# Tuning a minibinder against GlcG

The target is the bacterial protein GlcG.

Target sequence: MTKIAPSTAKAPIAALTPLYGPPITFDEAALVADAARAEAERHGWPMVIAVTDSGGHLVLLCRLDQAQHGSVLVAQQKAKTAADFRRPTGAFESALADGGLHLRLLGMTNLTPLEGGLPILRDGRVIGAIGVSGMQSTQDAQVAAAGLAALGA

Starting minibinder, 89 residues: GEVEIEEETLTIRAVSVNGLLKFYAEYIWMMYGGAEYEVDYDNKVATARVEREDGSIIEFRLTAIDEEKDGDYTIYTFRLEERIVEEPQ

Every structure here is computed, and every verdict on binding rests on a prediction about the interface rather than a measurement.

## Round 1: Position 26

The first substitution is glutamate 26 to glutamine. Glu26 sits in the binder's first helix and rests against Leu121, on a strand of the target.

The change is predicted to be severely damaging, so the starting design remains the parent, the design on which each new round builds. The variant cannot be placed reliably on GlcG. Glutamine keeps glutamate's shape and drops its charge, and a contact with leucine does not explain why that should matter so much.

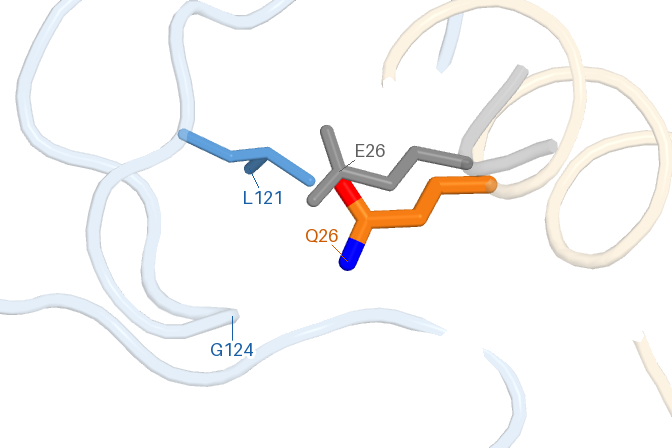
Glutamate 26 to glutamine, overlaid on the parent's pose near target Leu121 and Gly124, with the old side chain gray, the new one orange and target residues blue. Here and below, any dashes link polar atoms that lie close in one sampled model; the description keeps to bonds found in a majority of the models.

## Round 2: Position 34

Next is glycine 34 to aspartate, in a binder loop that makes no consistent contact with the target here.

Predicted affinity is far lower, and the parent stays. No trustworthy binding arrangement emerges. Glycine allows backbone angles that other residues find costly, so the loop may depend on that freedom, or it may have no room for a charged side chain.

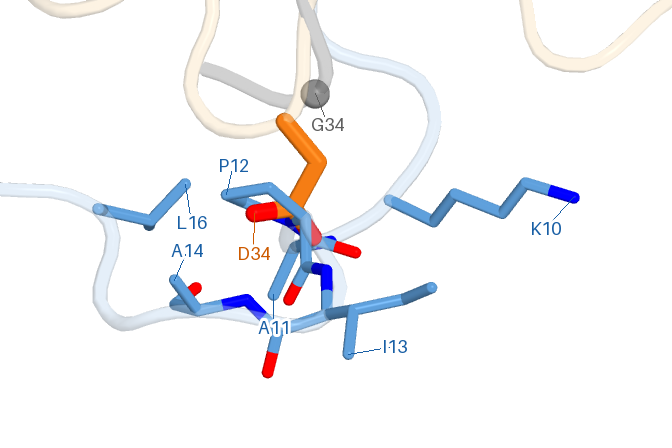
Glycine 34 to aspartate, overlaid on the parent's pose beside target Lys10, Pro12, Ile13 and Leu16.

## Round 3: Position 22

This round changes lysine 22 to isoleucine in the binder's first helix. Lys22 only grazes target Leu121, Gly152 and Ala153.

The substitution is predicted to destabilize the complex badly and is dropped. The variant's position on the target is uncertain, and such light contacts offer little explanation. Isoleucine branches right next to the backbone, which could be awkward at this point in the helix.

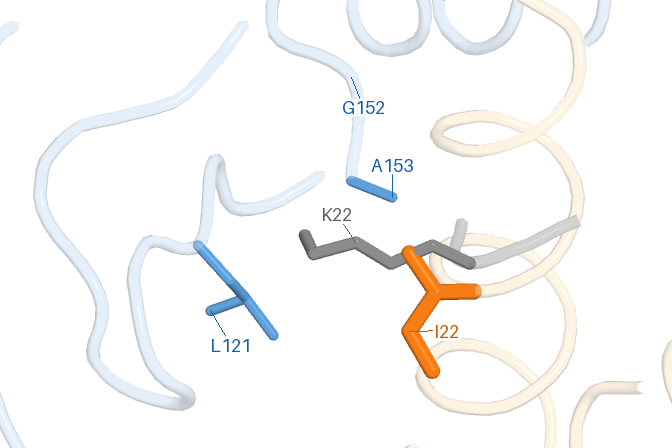
Lysine 22 to isoleucine, overlaid on the parent's pose near target Leu121, Gly152 and Ala153.

## Round 4: Positions 12, 19 and 41

Three substitutions arrive together: isoleucine 12 to methionine, glycine 19 to proline and tyrosine 41 to glutamate. Ile12, on the binder's first strand, nestles among target Glu39, Gln142, Ala145 and Ala146. Helical Gly19 skims target Ala149, Gly152 and Ala153, while loop residue Tyr41 has no lasting target contact.

The combination is predicted to be very damaging, leaving the parent in place. No convincing complex forms in the model. Proline could distort the helix and methionine could fit less snugly than isoleucine, but the blame cannot be assigned to any one change.

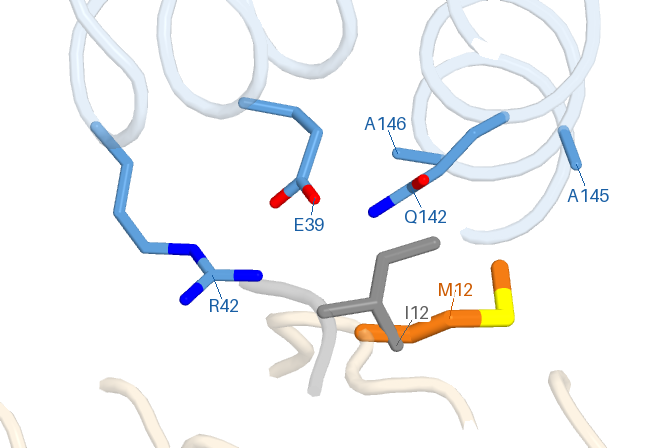
Isoleucine 12 to methionine, with target Glu39, Arg42, Gln142, Ala145 and Ala146.

## Round 5: Position 31

Here the substitution is methionine 31 to arginine. From the binder's first helix, Met31 lies against target Pro88, Gly90 and Ala91.

Predicted affinity is lower, so methionine stays. The arginine variant has no dependable placement. Those target residues offer a largely nonpolar surface with no acidic side chain, which probably suits methionine better than a positive charge.

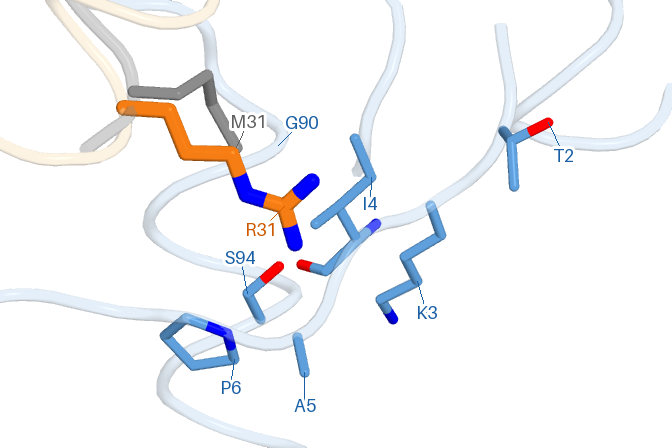
Methionine 31 to arginine, overlaid on the parent's pose with target residues Thr2 through Pro6, Gly90 and Ser94.

## Round 6: Position 13

On the binder's first strand, arginine 13 changes to tyrosine. Arg13 leans on target Ala38 and Arg42 and hydrogen bonds to the backbone of Ala38, while its own backbone bonds to Glu39.

This is predicted to be advantageous, and the variant becomes the parent. Tyr13 gives up the bond to Ala38 but keeps the one to Glu39, and it lies across all three target residues. The binder repositions, and its Glu8 leaves target Thr2. A neutral ring may cover this helical surface better while removing a positive charge from beside Arg42.

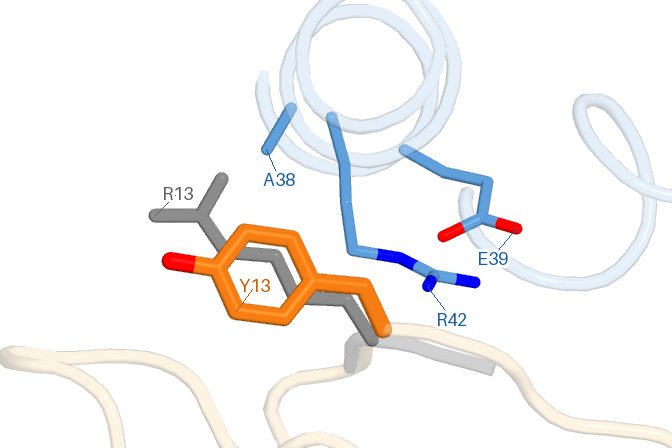
Arginine 13 to tyrosine, with target Ala38, Glu39 and Arg42.

## Round 7: Positions 13, 15 and 29

This round combines tyrosine 13 to histidine, valine 15 to arginine and tryptophan 29 to tyrosine. In the parent, Tyr13 covers target Ala38, Glu39 and Arg42, loop residue Val15 meets target Ala150, and helical Trp29 rests on target Pro18.

The set is predicted to be tolerated, with no clear gain, and is not carried forward. His13 keeps tyrosine's contacts and adds a hydrogen bond to the Ala38 backbone. Arg15 trades Ala150 for a salt bridge with target Asp34, and Tyr29 hardly reaches Pro18. As the binder resettles, its Tyr27 meets target Ala5 and its Tyr32 meets Ala9 and Lys10. The new interactions may simply offset the lost nonpolar contact.

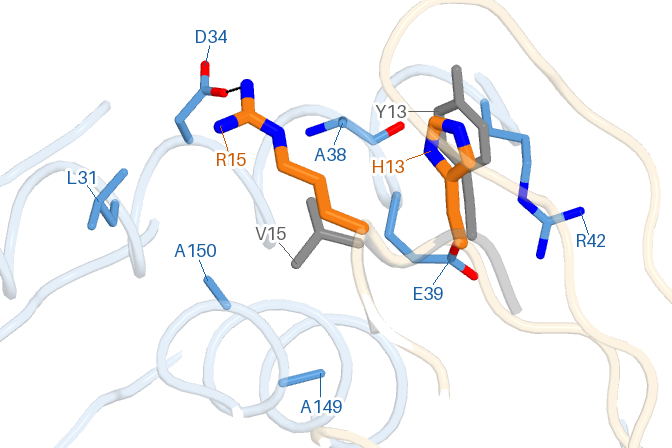
Tyrosine 13 to histidine and valine 15 to arginine, with target Asp34, Ala38, Glu39, Arg42 and Ala150.

## Round 8: Position 23

The substitution is phenylalanine 23 to valine. Phe23 projects from the binder's first helix onto target Leu118, Ala145 and Leu148.

Valine is predicted to stabilize the complex, giving a new parent. Val23 retains Ala145 and Leu148 but no longer reaches Leu118. The binder shifts, its Lys22 gains a hydrogen bond to the backbone of target Leu121, and its Ile12 loses Ala145. A compact side chain may let the helix seat more comfortably, even though it touches less of the target itself.

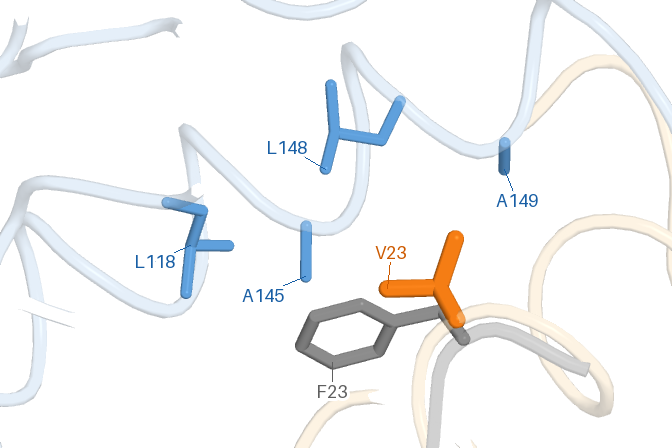
Phenylalanine 23 to valine, with target Leu118, Ala145, Leu148 and Ala149.

## Round 9: Position 19

Now glycine 19 changes to alanine. This residue of the binder's first helix has only glancing contact with target Ala149, Gly152 and Ala153.

Predicted affinity is higher, and Ala19 joins the parent. Its methyl group sits against Ala149 and Gly152. Binder Ile12 regains target Ala145, although Lys22 loses its bond to Leu121. Alanine plausibly fills a small gap, and it also favors a helix more than glycine does.

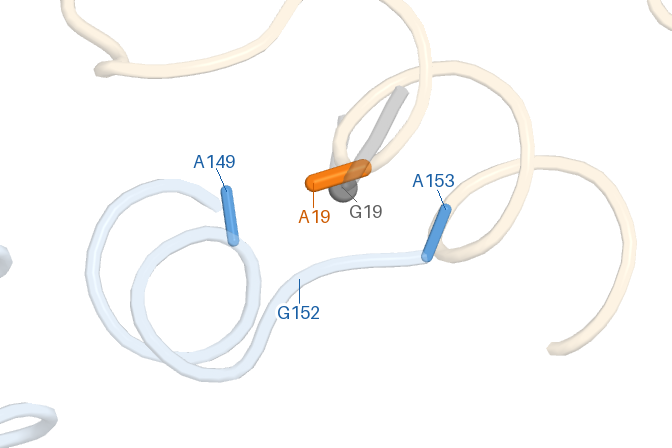
Glycine 19 to alanine, with target Ala149, Gly152 and Ala153.

## Round 10: Positions 5, 22 and 25

The substitutions are isoleucine 5 to valine, lysine 22 to leucine and alanine 25 to glycine. Binder Lys22 now lies against target Ala153. Neither Ile5, on the first strand, nor Ala25, in the first helix, regularly touches GlcG.

Together they are predicted to destabilize the complex sharply, and none is kept. The binder moves, yet Leu22 still meets Ala153, and Val5 and Gly25 stay clear of the target. These contacts do not account for the loss. Glycine might loosen the helix, or valine might weaken the binder's own packing, though neither is tested alone.

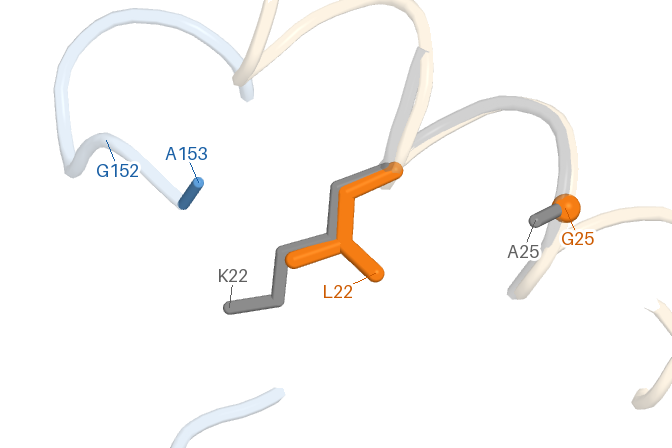
Lysine 22 to leucine and alanine 25 to glycine, with target Gly152 and Ala153.

## Round 11: Positions 22, 26 and 74

Lysine 22 to leucine and glutamate 26 to glutamine both return, joined by threonine 74 to alanine. Binder Lys22 touches target Ala153 and Glu26 touches target Leu121, while Thr74, on the fifth strand, has no persistent target partner.

The trio is predicted to be advantageous and becomes the parent. Leu22 and Gln26 keep their predecessors' partners, and Ala74 remains off the interface. Binder Ile12 gains target Gln142 and loses Ala145, Met30 gains target Arg87, and Tyr73 loses its hydrogen bond to target Asp34.

Uncharged side chains may suit these nonpolar partners, but no single substitution can take the credit. Gln26 alone was predicted to be severely damaging in round 1, and Leu22 was part of round 10's loss, so their effects may depend on the surrounding sequence.

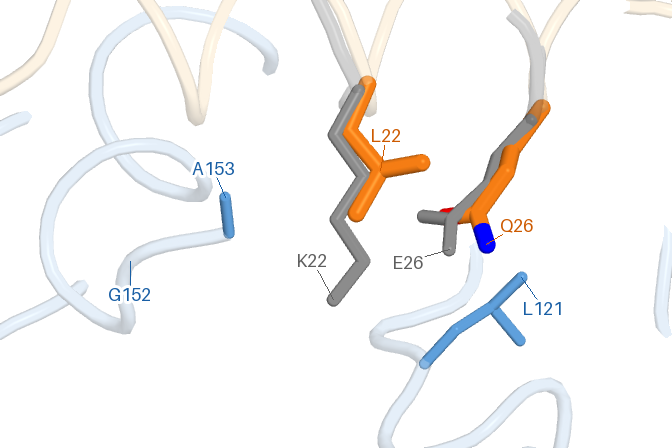
Lysine 22 to leucine and glutamate 26 to glutamine, with target Leu121, Gly152 and Ala153.

## Round 12: Position 82

Glutamate 82 to lysine reverses a charge on the binder's fifth strand. Glu82 brushes target Met1, Lys3 and Ile4.

Predicted affinity is essentially unchanged, and the parent is retained. Lys82 holds no stable target contact. Binder Trp29, Tyr37 and Tyr41 pick up target Thr17, Ala9 and Ser7, respectively, while Leu10 loses Gln142 and Trp29 loses Leu121. The charge at this peripheral position seems to matter little.

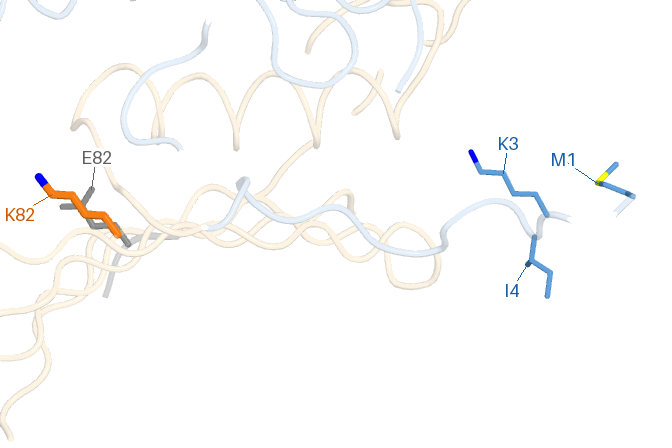
Glutamate 82 to lysine, with target Met1, Lys3 and Ile4.

## Round 13: Position 14

Alanine 14 changes to histidine on the binder's first strand. Ala14 makes faint contact with target Ala146 and Ala149.

The model predicts a steep drop in affinity, and alanine stays. The variant finds no credible position on GlcG. A likely reading is that the space facing the target helix accepts a methyl group but is too tight for a polar ring.

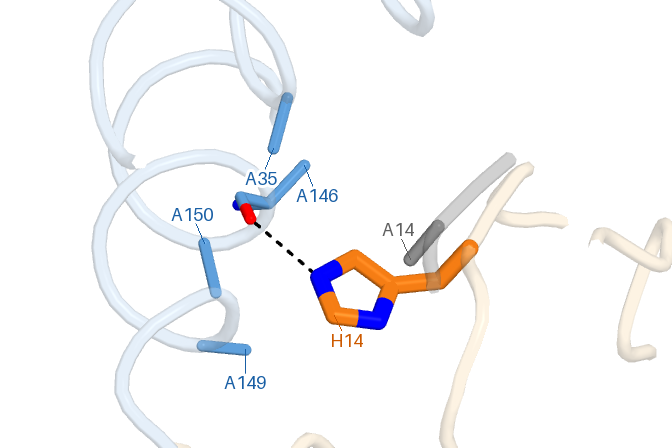
Alanine 14 to histidine, with target Ala35, Ala146, Ala149 and Ala150.

## Round 14: Position 53

Glutamate 53 to aspartate shortens a side chain in a binder loop. Glu53 only just reaches target Lys10.

The substitution is predicted to be tolerated but offers no advantage, so it is set aside. Asp53 has no regular target contact, and binder Trp29 loses target Leu121. The marginal contact with Lys10 probably contributes little.

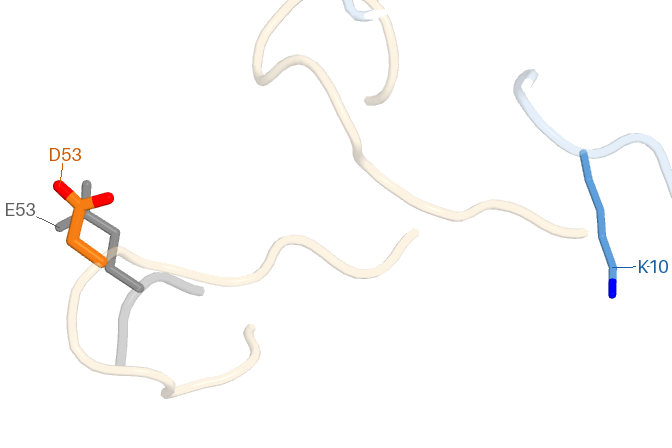
Glutamate 53 to aspartate, with target Lys10.

## Round 15: Position 23

This round changes valine 23 to leucine. In the binder's first helix, Val23 sits against target Ala145 and Leu148.

Leucine is predicted to be highly damaging, and the parent stands. Leu23 touches the same residues, but binder Ile12 loses target Gln142 and Trp29 loses target Leu121. The longer side chain may prop the helix away from the surface. Valine is favored over both phenylalanine and leucine, which suggests that space here is limited.

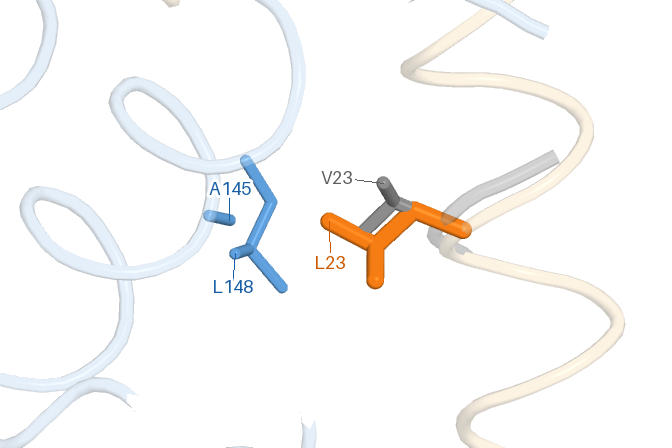
Valine 23 to leucine, with target Ala145 and Leu148.

## What GlcG wants from a binder

The best design comes from round 11 and carries Tyr13, Ala19, Leu22, Val23, Gln26 and Ala74. Its predicted binding is far stronger than the starting design's, and its interface is modelled with confidence.

Final sequence: GEVEIEEETLTIYAVSVNALLLVYAQYIWMMYGGAEYEVDYDNKVATARVEREDGSIIEFRLTAIDEEKDGDYAIYTFRLEERIVEEPQ

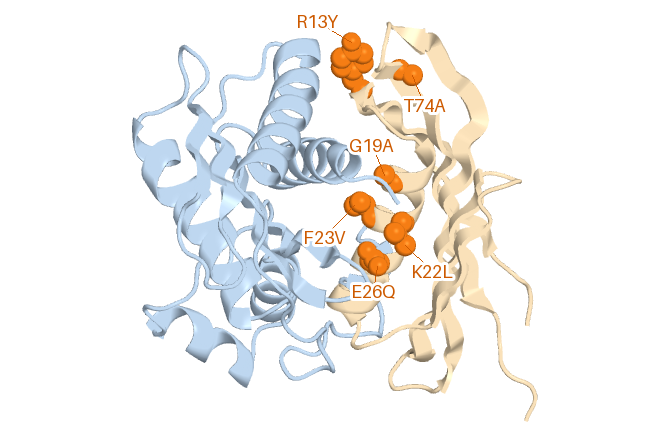
The final complex, with GlcG pale blue, the binder pale orange and side chains that differ from the start shown as orange spheres.

The binder's first strand and first helix carry most of the interface. On the strand, the predictions favor a neutral aromatic residue at 13, over target Ala38, Glu39 and Arg42, and a small one at 14. Backbone hydrogen bonds from binder Thr11 and Tyr13 anchor this edge, while Leu10 and Ile12 meet target Gln142.

Against the target's alanine-rich final helix and its tail, the predictions favor compact nonpolar side chains: alanine at binder position 19 and valine at 23. Farther along, binder Tyr27, Trp29, Met30 and Met31 cover the patch around target Pro18, Pro88, Leu118 and Leu121, although only Met31 is tested alone. Leu22 and Gln26 are supported only as a package with Ala74.

The predictions argue against extra bulk at binder positions 14 and 23, arginine at 31, isoleucine at 22 and aspartate in place of Gly34. Peripheral positions 53 and 82 look more forgiving.